The target is a DUF2147 domain-containing protein from Eikenella, possibly just one domain of it: MKAFLPFLLLATALPAIARPPADFSGHWVGREVDGSIDNQFKMSLEQQGDTVSGKWSHSISRASQENVPDSSGKVRGIIRNGRLTLEYCTEKSPAPQSSLYPPCPQYHRSFGYYVLQSDDTLMERKDNGFRPETYIIWHRDRKN

The starting binder is a nanobody: EVQLVESGGGLVQAGGSLRLSCVASGINIGRHILAWYRQPPGNERDWVATIPGDDAEYADSVKGRFTVSRDNAKNTLYLQMNSLEPEDTATYYCWDAYAKIWGQGTLVTVSS

A model of the two together, with the target as the first chain:
Amino acid sequence: MKAFLPFLLLATALPAIARPPADFSGHWVGREVDGSIDNQFKMSLEQQGDTVSGKWSHSISRASQENVPDSSGKVRGIIRNGRLTLEYCTEKSPAPQSSLYPPCPQYHRSFGYYVLQSDDTLMERKDNGFRPETYIIWHRDRKN
Amino acid sequence: EVQLVESGGGLVQAGGSLRLSCVASGINIGRHILAWYRQPPGNERDWVATIPGDDAEYADSVKGRFTVSRDNAKNTLYLQMNSLEPEDTATYYCWDAYAKIWGQGTLVTVSS
């Protein structure tokens, strides 16, 4: 008399989890030190489908200890093939407005594009004819 | 100390040309958004041209006559001004939008 061993296949195979769409939403901080100038760039972005909207700011500090006013304004953009292109307009600036950074609600396109390197890292890039050149590496501010 | 120093201004007759220079020190301007502004006598400072990288944008009043350029090896911004008109008379300033600093200015006078 041979007992049938029940083949209990413990199915540990989870269903394939669809990779979530790229999400540019969040608070992003970029920093660049150039000589005695410490630049801080911030963006607060909100993604809806293939569109992005938000705000930007730029502050500096320097060894001269001058009080230099911040620049700030609005940003909008479009995602295409994993690349975010942004347009900027200015609400505050220490210099008169130019056609490159018009007063809101008139926008001007940025020169480069943005790629999510990871959930917490956003790469600002420009093509230089041979390979992309990275300008600013932005990090997600998790405290918000 | 971070500085921008303009030079190359002077007196020129209408139809003439001048080349302005803006030399930076204490910073590297290579990837900065740089601009030229001008202040006519008794008036506000007006935008002339901006160079955010390798391309440039110009005010309508100077398009086709003025050319902005940079030489990163010399840390210098240039403004080539051709076909000058008396209305181009002003003190010319360079501006670095990343460093948020002005130069001291250079006077251009165009006589008729």

The site combines a strand surface, which includes target residues Glu32, Asp34, Phe41, His58 and Ile60, with loops running from Pro94 to Tyr101 and from Arg109 to Phe111. The nanobody meets it with all three CDRs and several framework residues. Numbering is sequential along each chain and follows no antibody scheme. Every structure and every change in binding described here is computed, not measured.

The first mutant combines I33Y in CDR1 with K100L in CDR3. Ile33 rests on the target's Leu100 and Tyr101, while Lys100 lies along target His58, Ile60 and Val68 and hydrogen-bonds to Ser71 and nearby backbone. The calculation strongly favors the pair, and both are carried forward. Tyr33 now spans target Leu100 and Phe111. The new leucine gives up the hydrogen bonds but keeps the packing and adds target Pro94, which suggests this patch suits a nonpolar side chain. Binder Tyr37 and Thr50 also gain hydrogen bonds to target Ser98 and Ser99, respectively. Neither mutation can be credited alone.

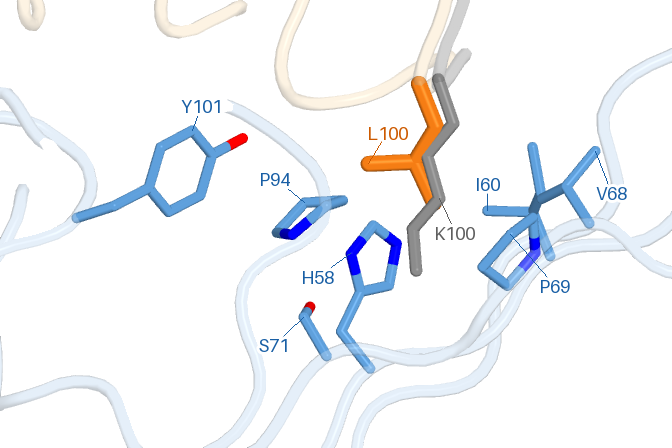
K100L, with the old side chain gray, the new one orange, and target His58, Ile60, Val68, Pro69, Ser71, Pro94 and Tyr101 blue. Each close-up shows one of several predicted models, with close polar atoms joined by dashes; the text goes by what most predictions agree on, which may be fewer bonds.

L34I and A97P change two residues that only graze the target, Leu34 at its Leu100 and Ala97 at its His58, Leu100 and Tyr101. This mutant is strongly disfavored relative to the best design so far. No reliable complex emerges, so there are no new contacts to inspect. Proline may distort CDR3, though the branched isoleucine could also be responsible.

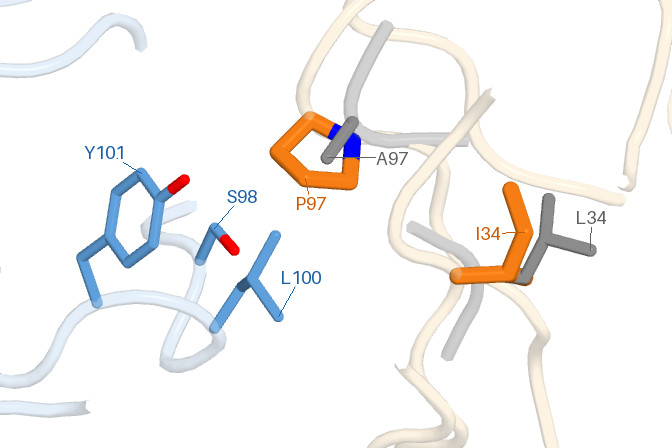
A97P and L34I beside target Ser98, Leu100 and Tyr101.

G26H comes with I101Y. Gly26 lies at the fringe of target Asp34, Gly35 and Ser36, and Ile101 brushes target Arg62. The calculation is essentially indifferent, and neither mutation is kept. His26 remains peripheral, while the new tyrosine settles against Arg62 with no evident net benefit.

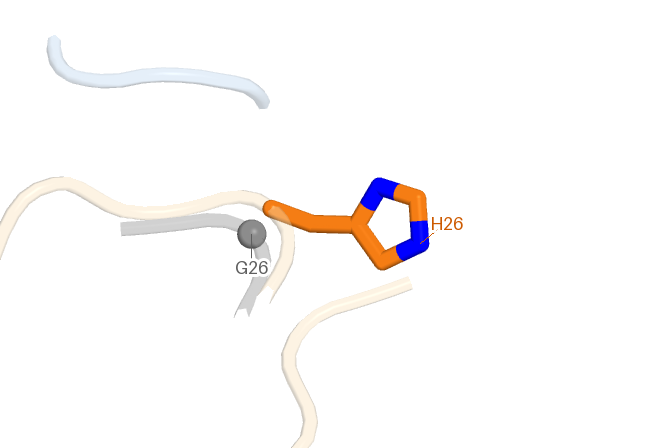
G26H, with no target residue near enough to draw.

E57N and L100D alter CDR2 and CDR3 together. In the best design so far, Glu57 hydrogen-bonds to target Ser99 and His108, and binder Leu100 sits among target His58, Ile60, Val68 and Pro94. The pair is heavily disfavored, and the nanobody cannot be placed with confidence. Burying a carboxylate in that largely nonpolar patch would probably be costly, but losing Glu57 may matter as much.

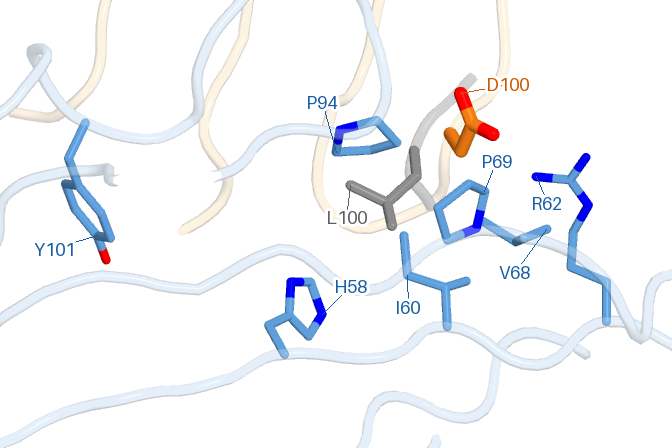
L100D among target residues including His58, Ile60, Val68 and Pro94.

The next mutant carries I27H, at a residue that leans on target Asp34, and E57Q, at the partner of target Ser99 and His108. The calculation disfavors it by a wide margin and gives no dependable binding mode. Glutamine keeps the length of glutamate without its charge, so the charge may be important, although His27 confounds that reading.

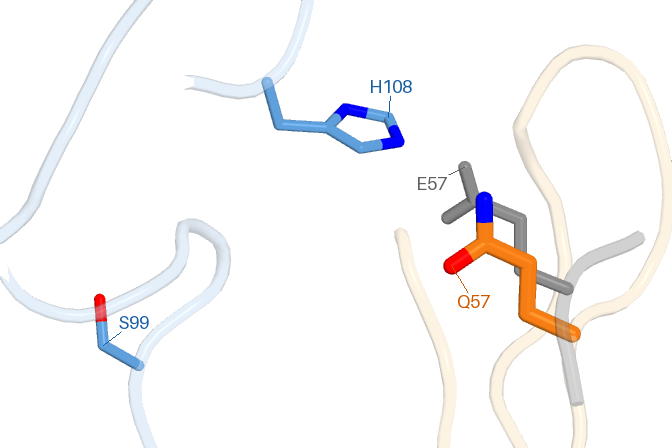
E57Q with target Ser99 and His108.

Y98I replaces the CDR3 tyrosine that lies against target Phe41. It comes out about even with the best design so far, and the tyrosine stays. Ile98 only skims target Asn39, Phe41, His58 and Ile60, and binder Tyr37 loses its packing against target Ser98. Apparently the ring at position 98 contributes little that a smaller hydrophobic group cannot.

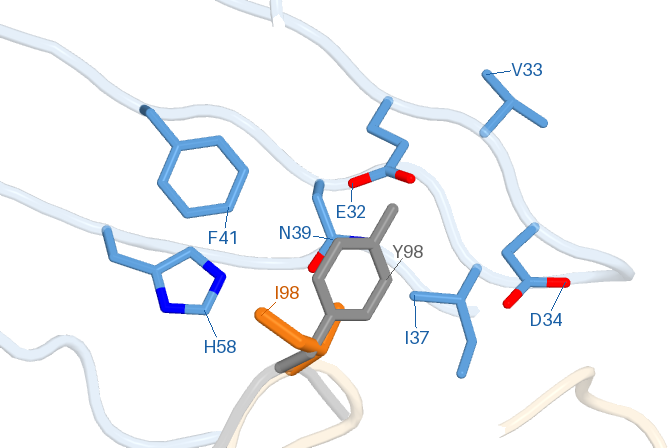
Y98I near target residues including Asn39, Phe41 and His58.

Y98W changes the same tyrosine, whose one clear partner is target Phe41. This mutation is favored by the calculation and joins I33Y and K100L in the best design so far. Trp98 keeps Phe41 and spreads over target Glu32, Asp34, Ile37 and Asn39. It hydrogen-bonds to Glu32, and its backbone bonds to target Asn39 and His58. The likely advantage is that the broad indole, with its NH donor, engages surface that neither tyrosine nor isoleucine covers well.

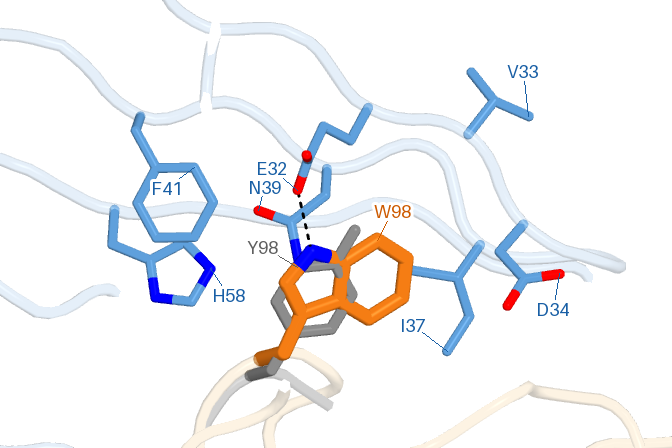
Y98W with target Glu32, Val33, Asp34, Ile37, Asn39, Phe41 and His58.

In CDR2, P52R replaces a proline that sits against target Phe111. The calculation strongly disfavors it. Arg52 retains Phe111 and forms a salt bridge with target Glu124, and CDR1 picks up contacts too. However, binder Thr50 and Trp95 lose their hydrogen bonds to target Ser99 and Tyr101, and binder Glu57 no longer packs against Ser99. The salt bridge may come at the price of a poorer fit along that loop.

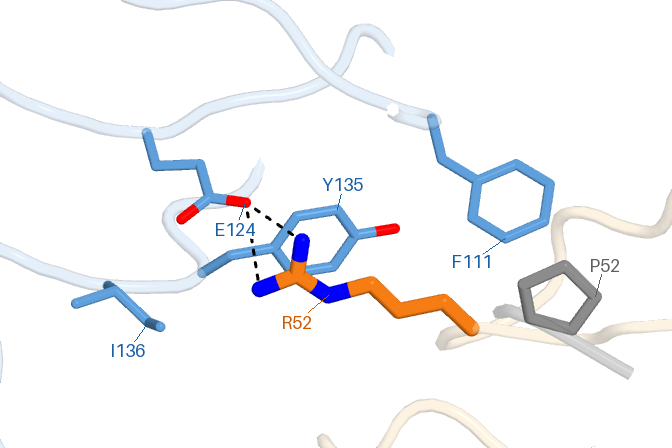
P52R with target Phe111, Glu124, Tyr135 and Ile136.

T50I exchanges a threonine that hydrogen-bonds to target Ser99 and touches target Leu100. This mutant is sharply disfavored. Ile50 contacts both residues but has no hydroxyl to offer, and binder Glu57 again loses its packing against Ser99. Added nonpolar contact seems a poor substitute for a small polar partner to the serine.

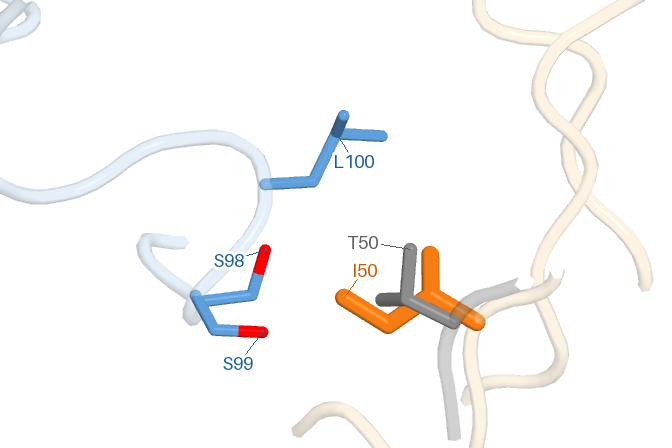
T50I against target Ser98, Ser99 and Leu100.

G26L is paired with E57G. Gly26 is just within reach of target Asp34 and Gly35, while Glu57 bonds to target Ser99 and His108. The calculation weighs heavily against the combination. Leu26 stays marginal and Gly57 makes no lasting contact, while binder Thr50 loses its bond to Ser99 and binder Trp95 lets go of target Tyr101. Removing Glu57 plausibly loosens the fit along the whole loop, though this mutant does not isolate it.

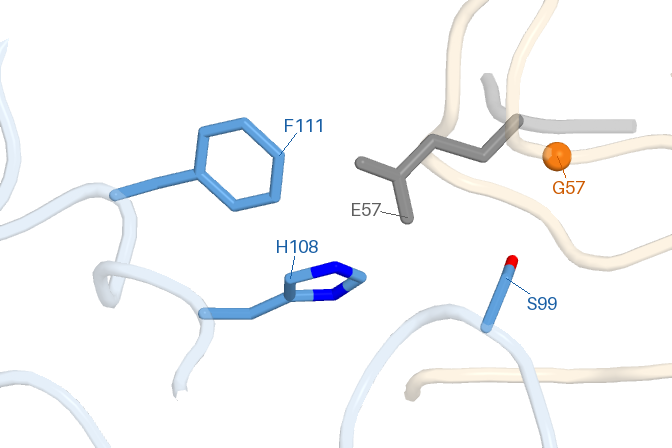
E57G with target Ser99, His108 and Phe111.

Y33W and L100Y enlarge two side chains. Tyr33 covers target Leu100 and Phe111, and the binder's Leu100 contacts target His58, Ile60, Val68 and Pro94. The mutant is disfavored by the calculation. Trp33 keeps both partners and adds a hydrogen bond to target Tyr135. Tyr100 gains target Pro69 and a backbone bond to target Arg62 but leaves His58 and Ile60, and binder Trp98 loses its bond to target Glu32. The tyrosine may be too large for the leucine's place, although Trp33 could share the cost.

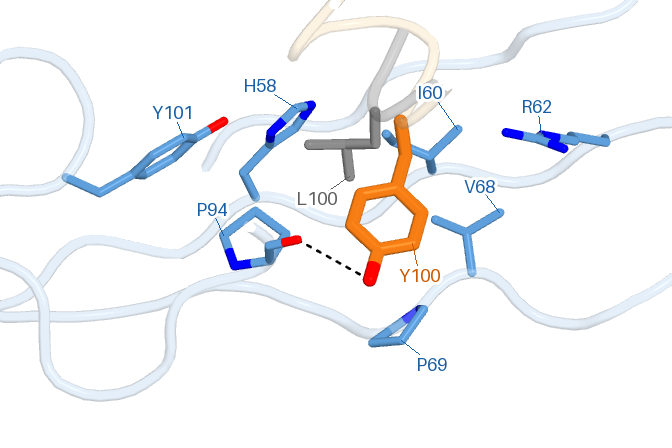
L100Y with target residues including His58, Ile60, Arg62, Val68, Pro69 and Pro94.

L100Y is then combined with I101S, changing the same leucine on the target's His58 and Ile60 along with the isoleucine that lightly touches its Arg62. Here the calculation strongly disfavors the result. Ser101 hydrogen-bonds to Arg62, but Tyr100 again sits away from His58 and Ile60, and binder Trp98 again loses its bond to target Glu32. Binder Tyr37 also loses its bond to target Ser98. The repeated pattern points toward the tyrosine, without proving it responsible.

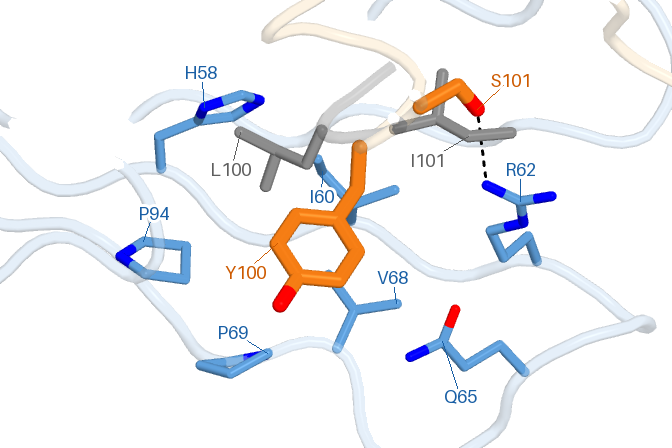
L100Y and I101S with target His58, Ile60, Arg62, Gln65, Val68, Pro69 and Pro94.

A97R alone changes the alanine that makes glancing contact with target His58, Leu100 and Tyr101. It is strongly disfavored, with no credible complex predicted. The alanine probably occupies a tight space with no room for a long, charged side chain, so light contact need not mean that a position is free to vary.

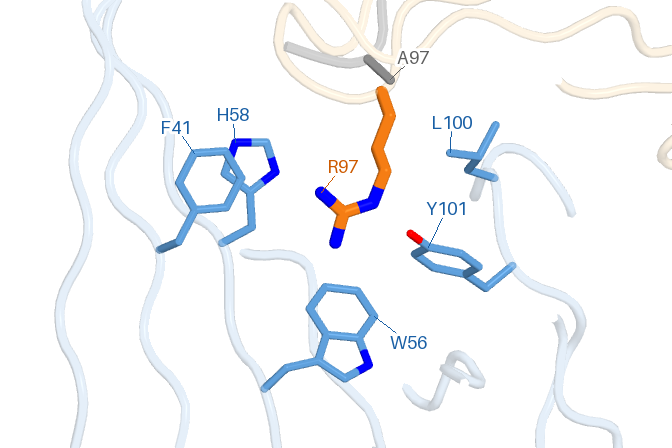
A97R among target Phe41, Trp56, His58, Leu100 and Tyr101.

P52E and I101R put charges in place of the proline on target Phe111 and the isoleucine near target Arg62. The pair is disfavored by a large margin. The nanobody finds no convincing placement, so contacts cannot explain the result or divide it between the mutations.

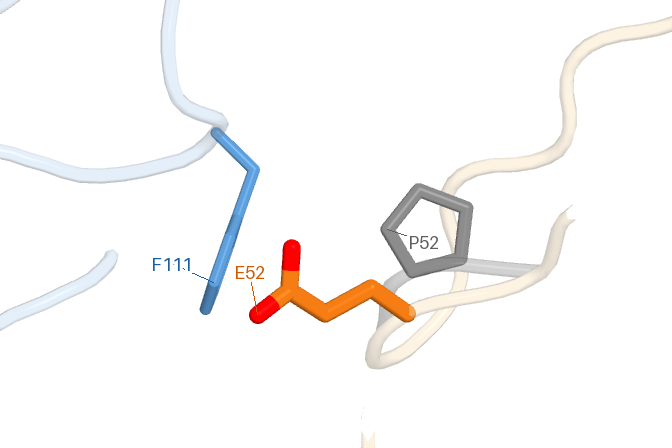
P52E beside target Phe111.

E57I changes only the glutamate that bonds to target Ser99 and His108. The calculation strongly disfavors it and yields no trustworthy complex. With no second mutation involved, position 57 clearly matters in the prediction. Taken with the asparagine, glutamine and glycine mutants, this suggests a need for both the reach and the charge of glutamate.

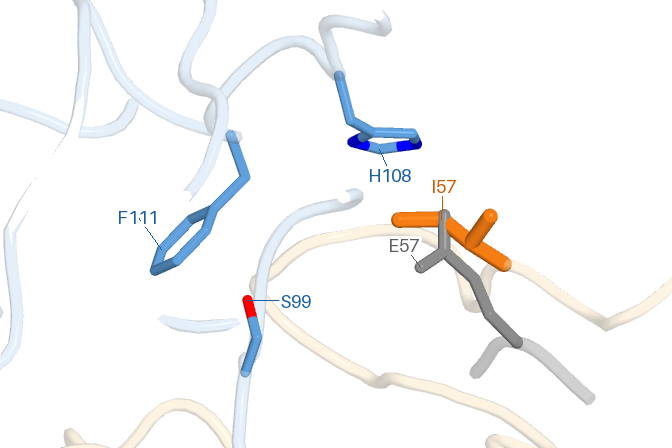
E57I with target Ser99, His108 and Phe111.

P52R appears again, now with D55E. Pro52 rests on target Phe111, and Asp55 scarcely reaches target Lys126. The calculation favors this mutant over the best design so far, and both mutations are kept. Glu55 forms salt bridges with target Arg109 and Lys126 and lies against Phe111. Arg52, which on its own pairs with target Glu124, now packs against target Leu100 and Phe111 and hydrogen-bonds to the backbone of Arg109, despite their like charges. Since P52R alone is strongly disfavored, D55E makes the difference in that background, perhaps because the longer acid offsets the clustered positive charges. D55E is not tested alone, so the arginine's own contribution is unknown.

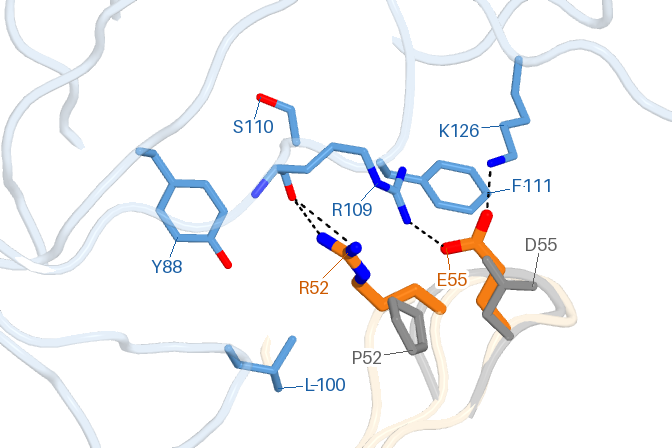
P52R and D55E with target Tyr88, Leu100, Arg109, Ser110, Phe111 and Lys126.

The best design overall carries I33Y, P52R, D55E, Y98W and K100L, and the calculation strongly favors it over the start: EVQLVESGGGLVQAGGSLRLSCVASGINIGRHYLAWYRQPPGNERDWVATIRGDEAEYADSVKGRFTVSRDNAKNTLYLQMNSLEPEDTATYYCWDAWALIWGQGTLVTVSS

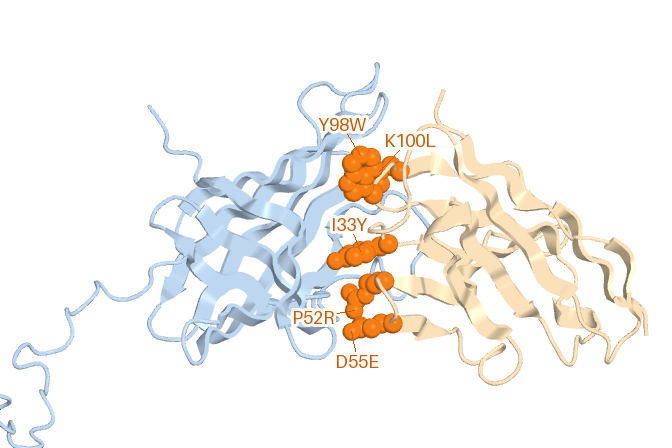
The whole final complex, with the target pale blue, the binder pale orange and the side chains that differ from the start as orange spheres.

Against this target, the predictions favor a CDR3 that covers the strand surface, with tryptophan at binder position 98 reaching from target Phe41 to Glu32 and a medium-sized aliphatic residue at 100 on target His58, Ile60 and Pro94. Along the target's loops they favor aromatic packing, from binder Tyr33 on target Leu100 and Phe111, supported by the binder's Tyr37, Trp47, Trp95 and Trp102, which are never varied. They also favor keeping binder Thr50 and Glu57 as polar partners for target Ser99, and placing a glutamate at 55 to reach target Arg109 and Lys126.

In the binder, the predictions argue against a long, charged residue at 97, a nonpolar one at 50 or 57, and Arg52 without Glu55. On the weaker evidence of paired mutations, they also argue against proline at 97 and aspartate or tyrosine at 100, and they show no gain from changing 26 or 101. New contacts elsewhere are not predicted to pay off when they cost the hydrogen bonds to the target's Ser99 loop.